# Side-chain substitutions in a minibinder against a DUF2147 domain-containing protein

The target was a DUF2147 domain-containing protein from Hyphomicrobiales.

Target sequence: MWRTIGALAVAGTLFSTGGAMAQSSQGKLAGTWVSADGGARVKIAPCGGGVCGNIVWLREPIDKSTGRPKTDKHNPDEARRKRPMLGLQVISGMRPDGDNKYAGQIYNADDGKTYRSKLTLISATKAKVEGCVLVFCKGETWTRVD

Starting binder sequence: DVEIELDENGNPTLEAFEKHPKAVFKEVVEIFKEIGALDFLKKSLKDKEKRKELVKEVPAFKNFLKILKEDEFKEILQ

All structures and binding changes described here were predicted computationally, not measured.

## Round 1: N11A

With N11A, predicted binding to the target became far worse. The binder's loop residue N11 had formed hydrogen bonds to target K113 and the backbone of target T114. An alanine side chain can make neither, and the variant could not be placed reliably on the target. The asparagine probably helped to locate the loop, through its polarity, its greater reach or both, and it was retained.

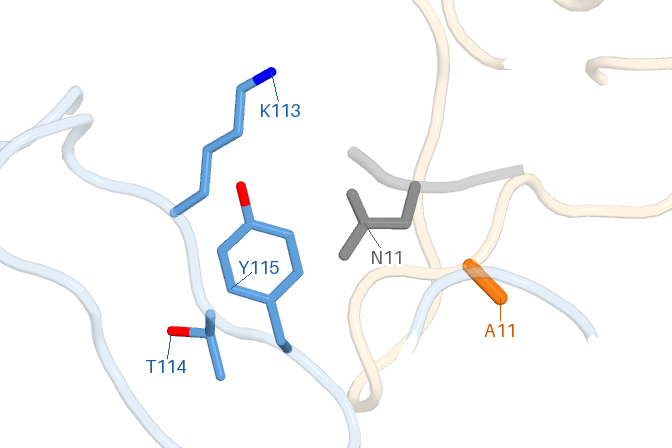
N11A beside target K113, T114 and Y115, with the old side chain in gray, the new one in orange and target residues in blue. Dashes in these pictures mark polar contacts in a single prediction; only those that persist from model to model count as bonds in the text.

## Round 2: N9T

Relative to the working design, still the starting sequence, N9T gave a roughly equivalent predicted binder. In the same binder loop, N9 had rested against target T114, whereas threonine also reached Q105 and Y115. Binder N11 meanwhile exchanged its hydrogen bonds for contact with target V133. Gains and losses may have cancelled, which suggests that those bonds were replaceable. The substitution was not adopted.

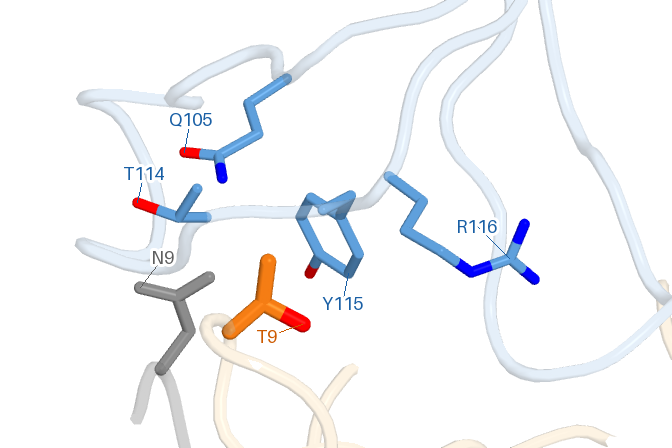
N9T with target Q105, T114, Y115 and R116.

## Round 3: L54I

When the binder took on L54I, the predicted result was an improvement in binding. From helix 4, leucine had contacted target V135, and isoleucine extended that contact to F136. Moving the side-chain branch closer to the backbone preserved size and hydrophobicity while apparently fitting this nonpolar surface better. L54I entered the working design.

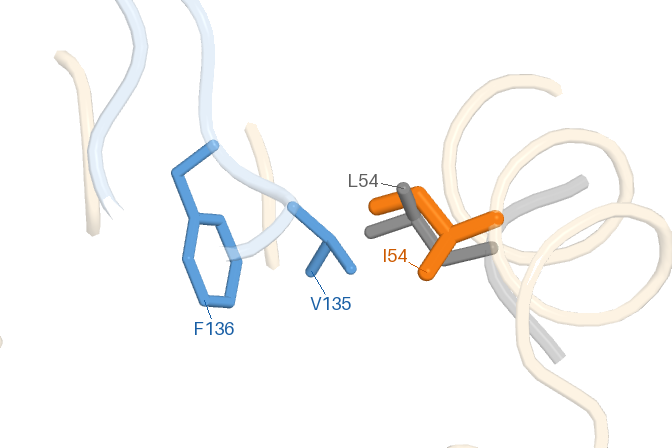
L54I with target V135 and F136.

## Round 4: F61I

As far as predicted binding went, F61I was detrimental. The phenylalanine in binder helix 5 had lain against target F136, but isoleucine only grazed V135 and F136. Binder V28 also lost contact with target L134. The smaller side chain probably could not fill the space left by the ring, and F61 was kept.

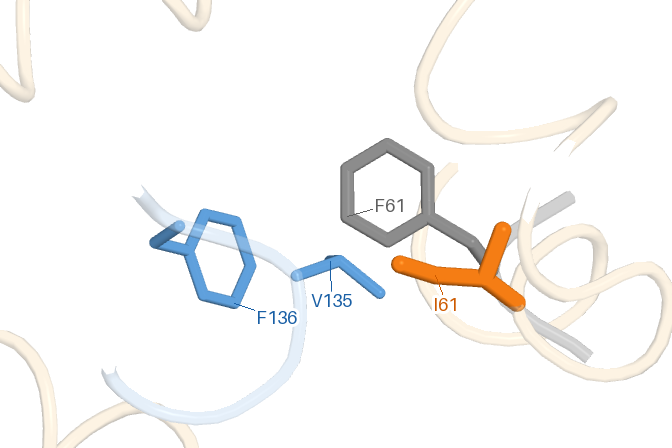
F61I with target V135 and F136, the old binder superimposed on the new pose.

## Round 5: I31F

In the case of I31F, computed binding deteriorated sharply. I31, in binder helix 2, had sat against target V133, and with phenylalanine there no dependable arrangement of the complex emerged. Both residues are hydrophobic, so the bulk and shape of the ring were the likelier problem. The substitution was discarded.

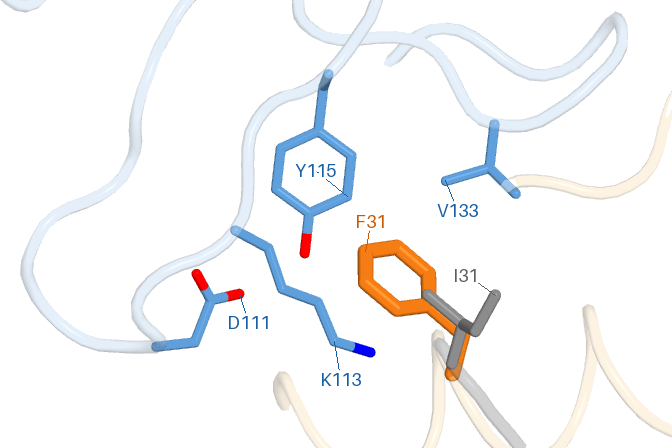
I31F with target D111, K113, Y115 and V133, the variant superimposed on the earlier design's pose.

## Round 6: L14H

Compared with the working design, L14H made a poorer predicted binder. Leucine and histidine at this site in binder helix 1 both met target L134, so no lost contact accounted for the decline. The more polar imidazole may have been a less suitable partner for an aliphatic side chain. Leucine stayed.

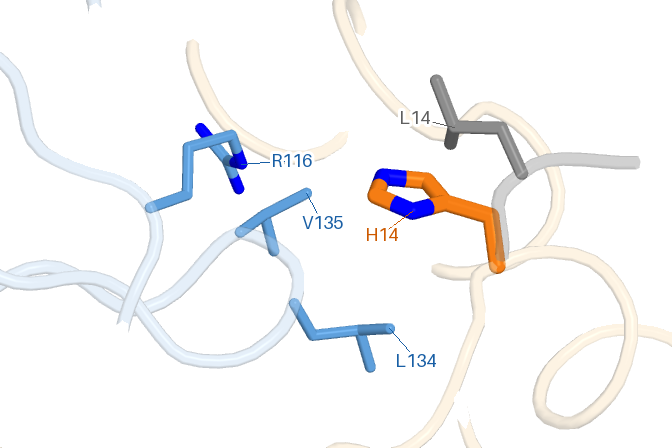
L14H with target R116, L134 and V135.

## Round 7: N9Q + L41R

Introducing N9Q + L41R resulted in a large predicted loss of binding. Binder loop residue N9 had touched target T114, and L41, in binder helix 3, had lain against target F136. The variant had no trustworthy bound structure. Placing a charge in a hydrophobic contact was a plausible cause, but this round could not separate the substitutions, and neither was carried forward.

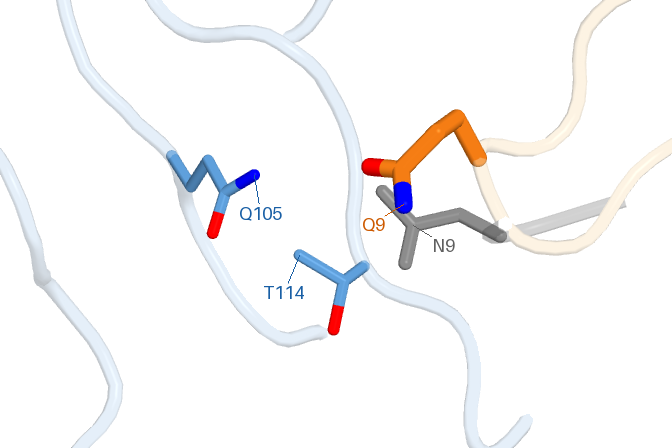
N9Q with target Q105 and T114.

## Round 8: V24L

For modelled binding, V24L was unfavorable. Valine in binder helix 2 had only brushed target L134. The longer leucine made fuller contact with it, as did binder P12, so the contacts did not explain the outcome. The extra bulk may have carried a cost within the binder. The working design kept valine.

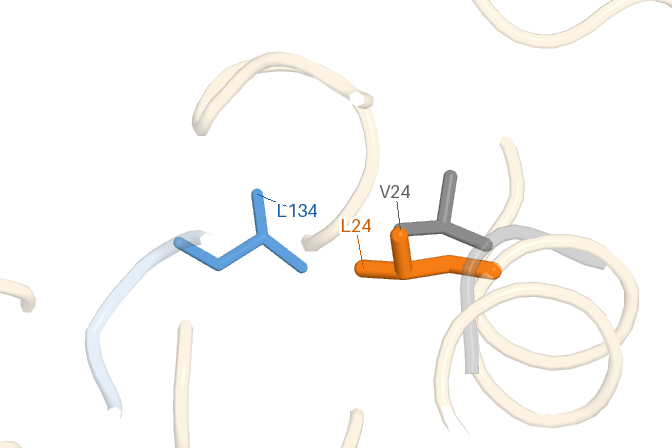
V24L with target L134, the old binder overlaid on the new pose.

## Round 9: E8A + L41F

With E8A + L41F, predicted binding got worse. Binder loop residue E8 had made glancing contact with target Q105, whereas alanine had no persistent partner. At binder position 41, phenylalanine met target F136 just as leucine had. Either the missing acidic group or a poorer fit of the ring could have been responsible, and both substitutions were dropped.

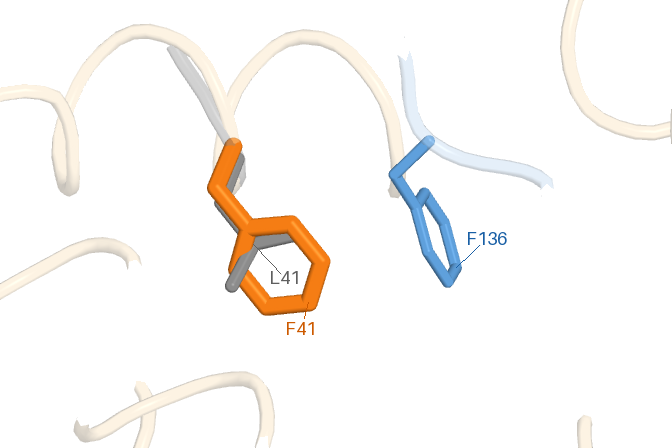
L41F with target F136, the old binder overlaid on the new pose.

## Round 10: F64Y

Set against the working design, the F64Y variant was predicted to be a poorer binder. Neither ring at this position in binder helix 5 touched the target consistently, leaving no direct explanation at the interface. The added hydroxyl may have been awkward to accommodate among the binder's own side chains. F64 was retained.

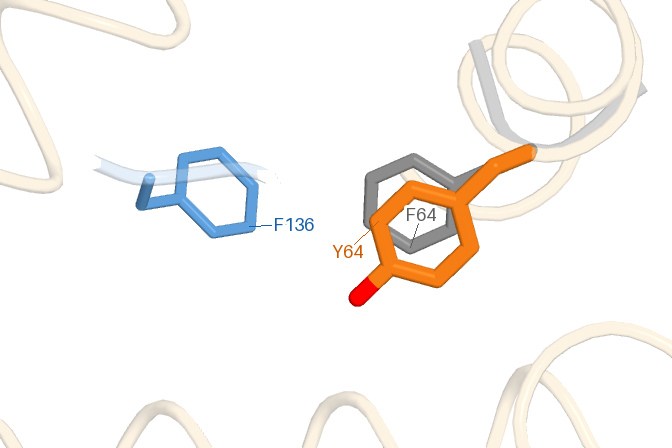
F64Y with target F136.

## Round 11: L41E

When the binder acquired L41E, the result was a severe loss of computed binding. Leucine had given helix 3 a nonpolar contact with target F136, and the glutamate variant could not be positioned with any certainty. Burying a carboxylate against an aromatic ring costs hydration and offers little in return. Together with round 7, this suggested that the site tolerated neither sign of charge. L41 remained.

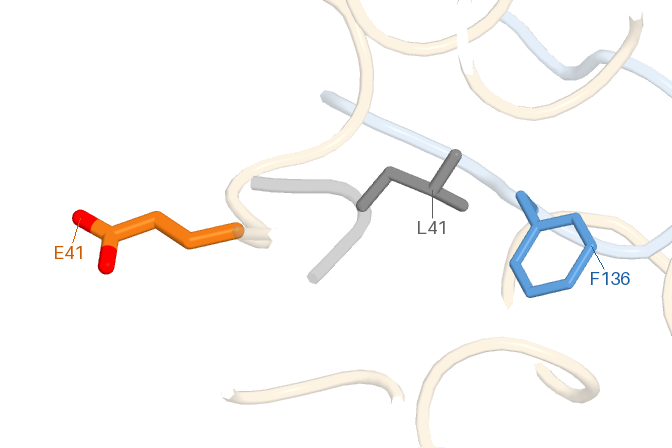
L41E with target F136, the variant overlaid on the earlier design's pose.

## Round 12: F32N

In terms of predicted binding, F32N was strongly detrimental. From binder helix 2, phenylalanine had spanned target V133 and F136, whereas asparagine merely skimmed V133. Binder A37 also parted from target K138. A small polar amide seemed unable to replace the broad hydrophobic face of the ring, and the substitution was rejected.

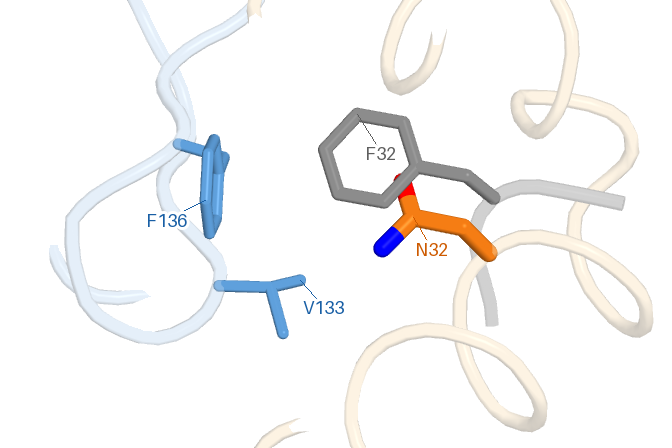
F32N with target V133 and F136.

## Round 13: V28I

When it came to V28I, modelled binding weakened. Valine in binder helix 2 had nestled against target V133, L134 and F136. Isoleucine, although larger, kept only L134 and F136. The site may already have been well filled, so that an extra carbon disturbed the fit. V28 was kept.

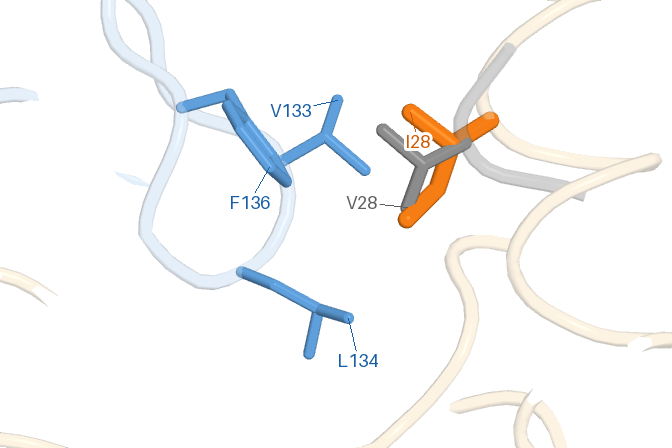
V28I with target V133, L134 and F136.

## Round 14: N9Q

Relative to the working design, N9Q alone yielded a poorer predicted binder and was not adopted. Glutamine touched target T114 as asparagine had, so the contacts offered no reason. Since threonine had been tolerated, the binder loop may prefer a short side chain here. The decline was milder than in round 7, which suggested that L41R had added to that loss.

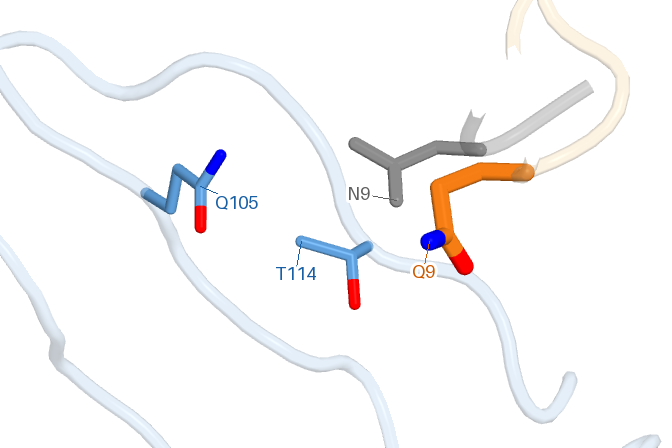
N9Q with target Q105 and T114.

## Round 15: P12L + A37S

Giving the binder P12L + A37S produced a predicted improvement in binding. At binder loop position 12, proline and leucine alike only brushed target V133 and L134. In binder helix 3, serine preserved alanine's contact with target K138 and added a hydrogen bond to it. That bond was a plausible source of the gain, but replacing proline can also alter a loop, and neither substitution was tested alone. Both joined L54I in the working design.

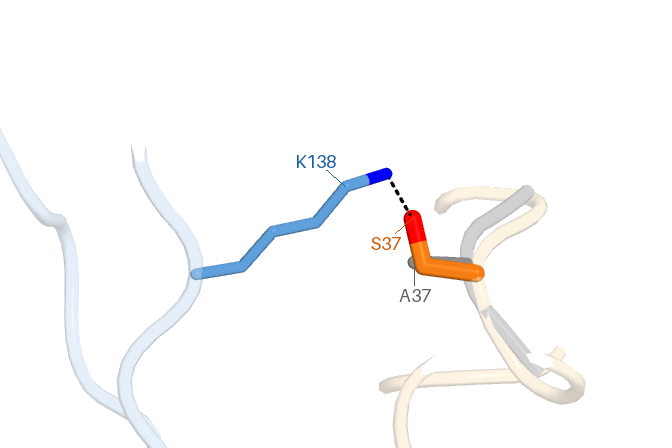
A37S with target K138.

## Round 16: F40E

As far as computed binding was concerned, F40E was highly detrimental. The ring in binder helix 3 had covered target C137 and K138. Glutamate still met K138 and formed a hydrogen bond to the backbone of target G139, but no longer contacted C137. Elsewhere, binder S37 lost its hydrogen bond to K138, and binder K50 came near the similarly charged target K128. These costs apparently outweighed both the new bond and a firmer contact between binder L12 and target L134. F40 stayed.

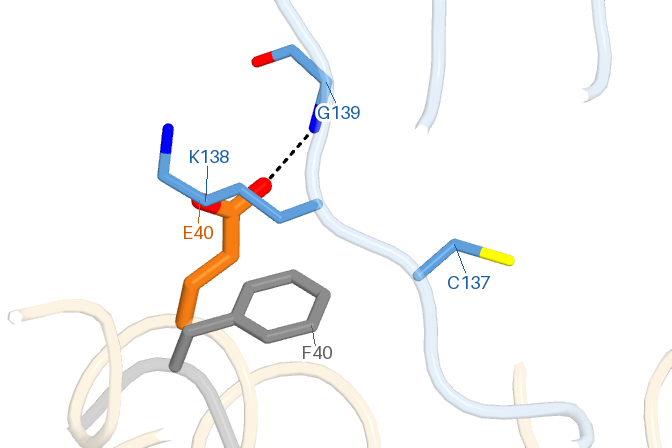
F40E with target C137, K138 and G139.

## Round 17: F25I

With F25I, predicted binding to the target got better. Neither residue at this site in binder helix 2 made lasting contact with the target, but the surrounding interface shifted. Binder V24 settled against target L134, and binder F64 against target L134 and F136. In exchange, binder F17 left L134, and binder S37 lost its packing against target K138 while keeping the hydrogen bond. The smaller side chain may have let the helices repack more favorably. F25I was carried forward.

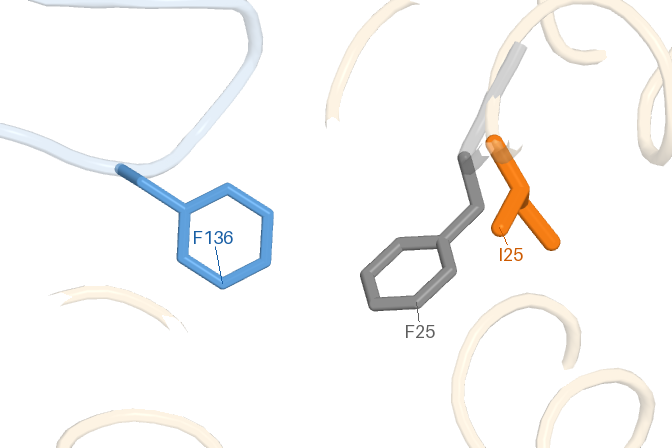
F25I with target F136.

## The final design and the target's preferences

The best design carried P12L + F25I + A37S + L54I. It was predicted to bind far better than the starting sequence, and its interface was modelled with confidence.

Final binder sequence: DVEIELDENGNLTLEAFEKHPKAVIKEVVEIFKEIGSLDFLKKSLKDKEKRKEIVKEVPAFKNFLKILKEDEFKEILQ

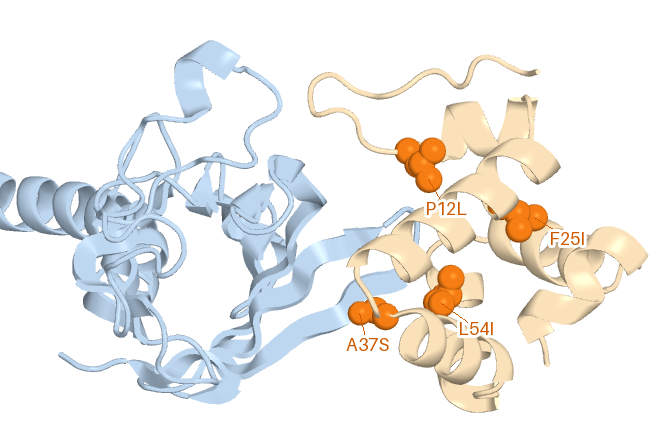
The final complex, with the target in pale blue, the binder in pale orange and side chains that differ from the start as orange spheres.

The predictions favored a closely fitted hydrophobic surface around target V133, L134, V135 and F136, extending to C137 and K138. On the binder, they preferred aromatic rings at F32, F40 and F61, and aliphatic side chains at L14, V24, V28, I31, L41 and I54. Binder S44, L45, V58 and F64 completed this surface, and isoleucine was preferred to phenylalanine at position 25, away from direct contact.

Polar contacts accompanied this core in the final model. Binder N9 formed a hydrogen bond to target Q105, N11 to the backbone of target T114, and S37 to target K138. Short polar side chains appeared to suit these sites, although S37 was only introduced together with L12. Binder E34 and E57 formed salt bridges with target K113 and K118, respectively, but neither was varied.

The predictions argued most strongly against charged or polar residues at binder positions 32, 40 and 41, a bulky ring at 31, and alanine at 11. They also disfavored enlarging V24, V28 or N9, shrinking F61, and adding polarity at 14 or 64. Overall, they favored hydrophobic side chains of well-matched shape over those that were simply larger.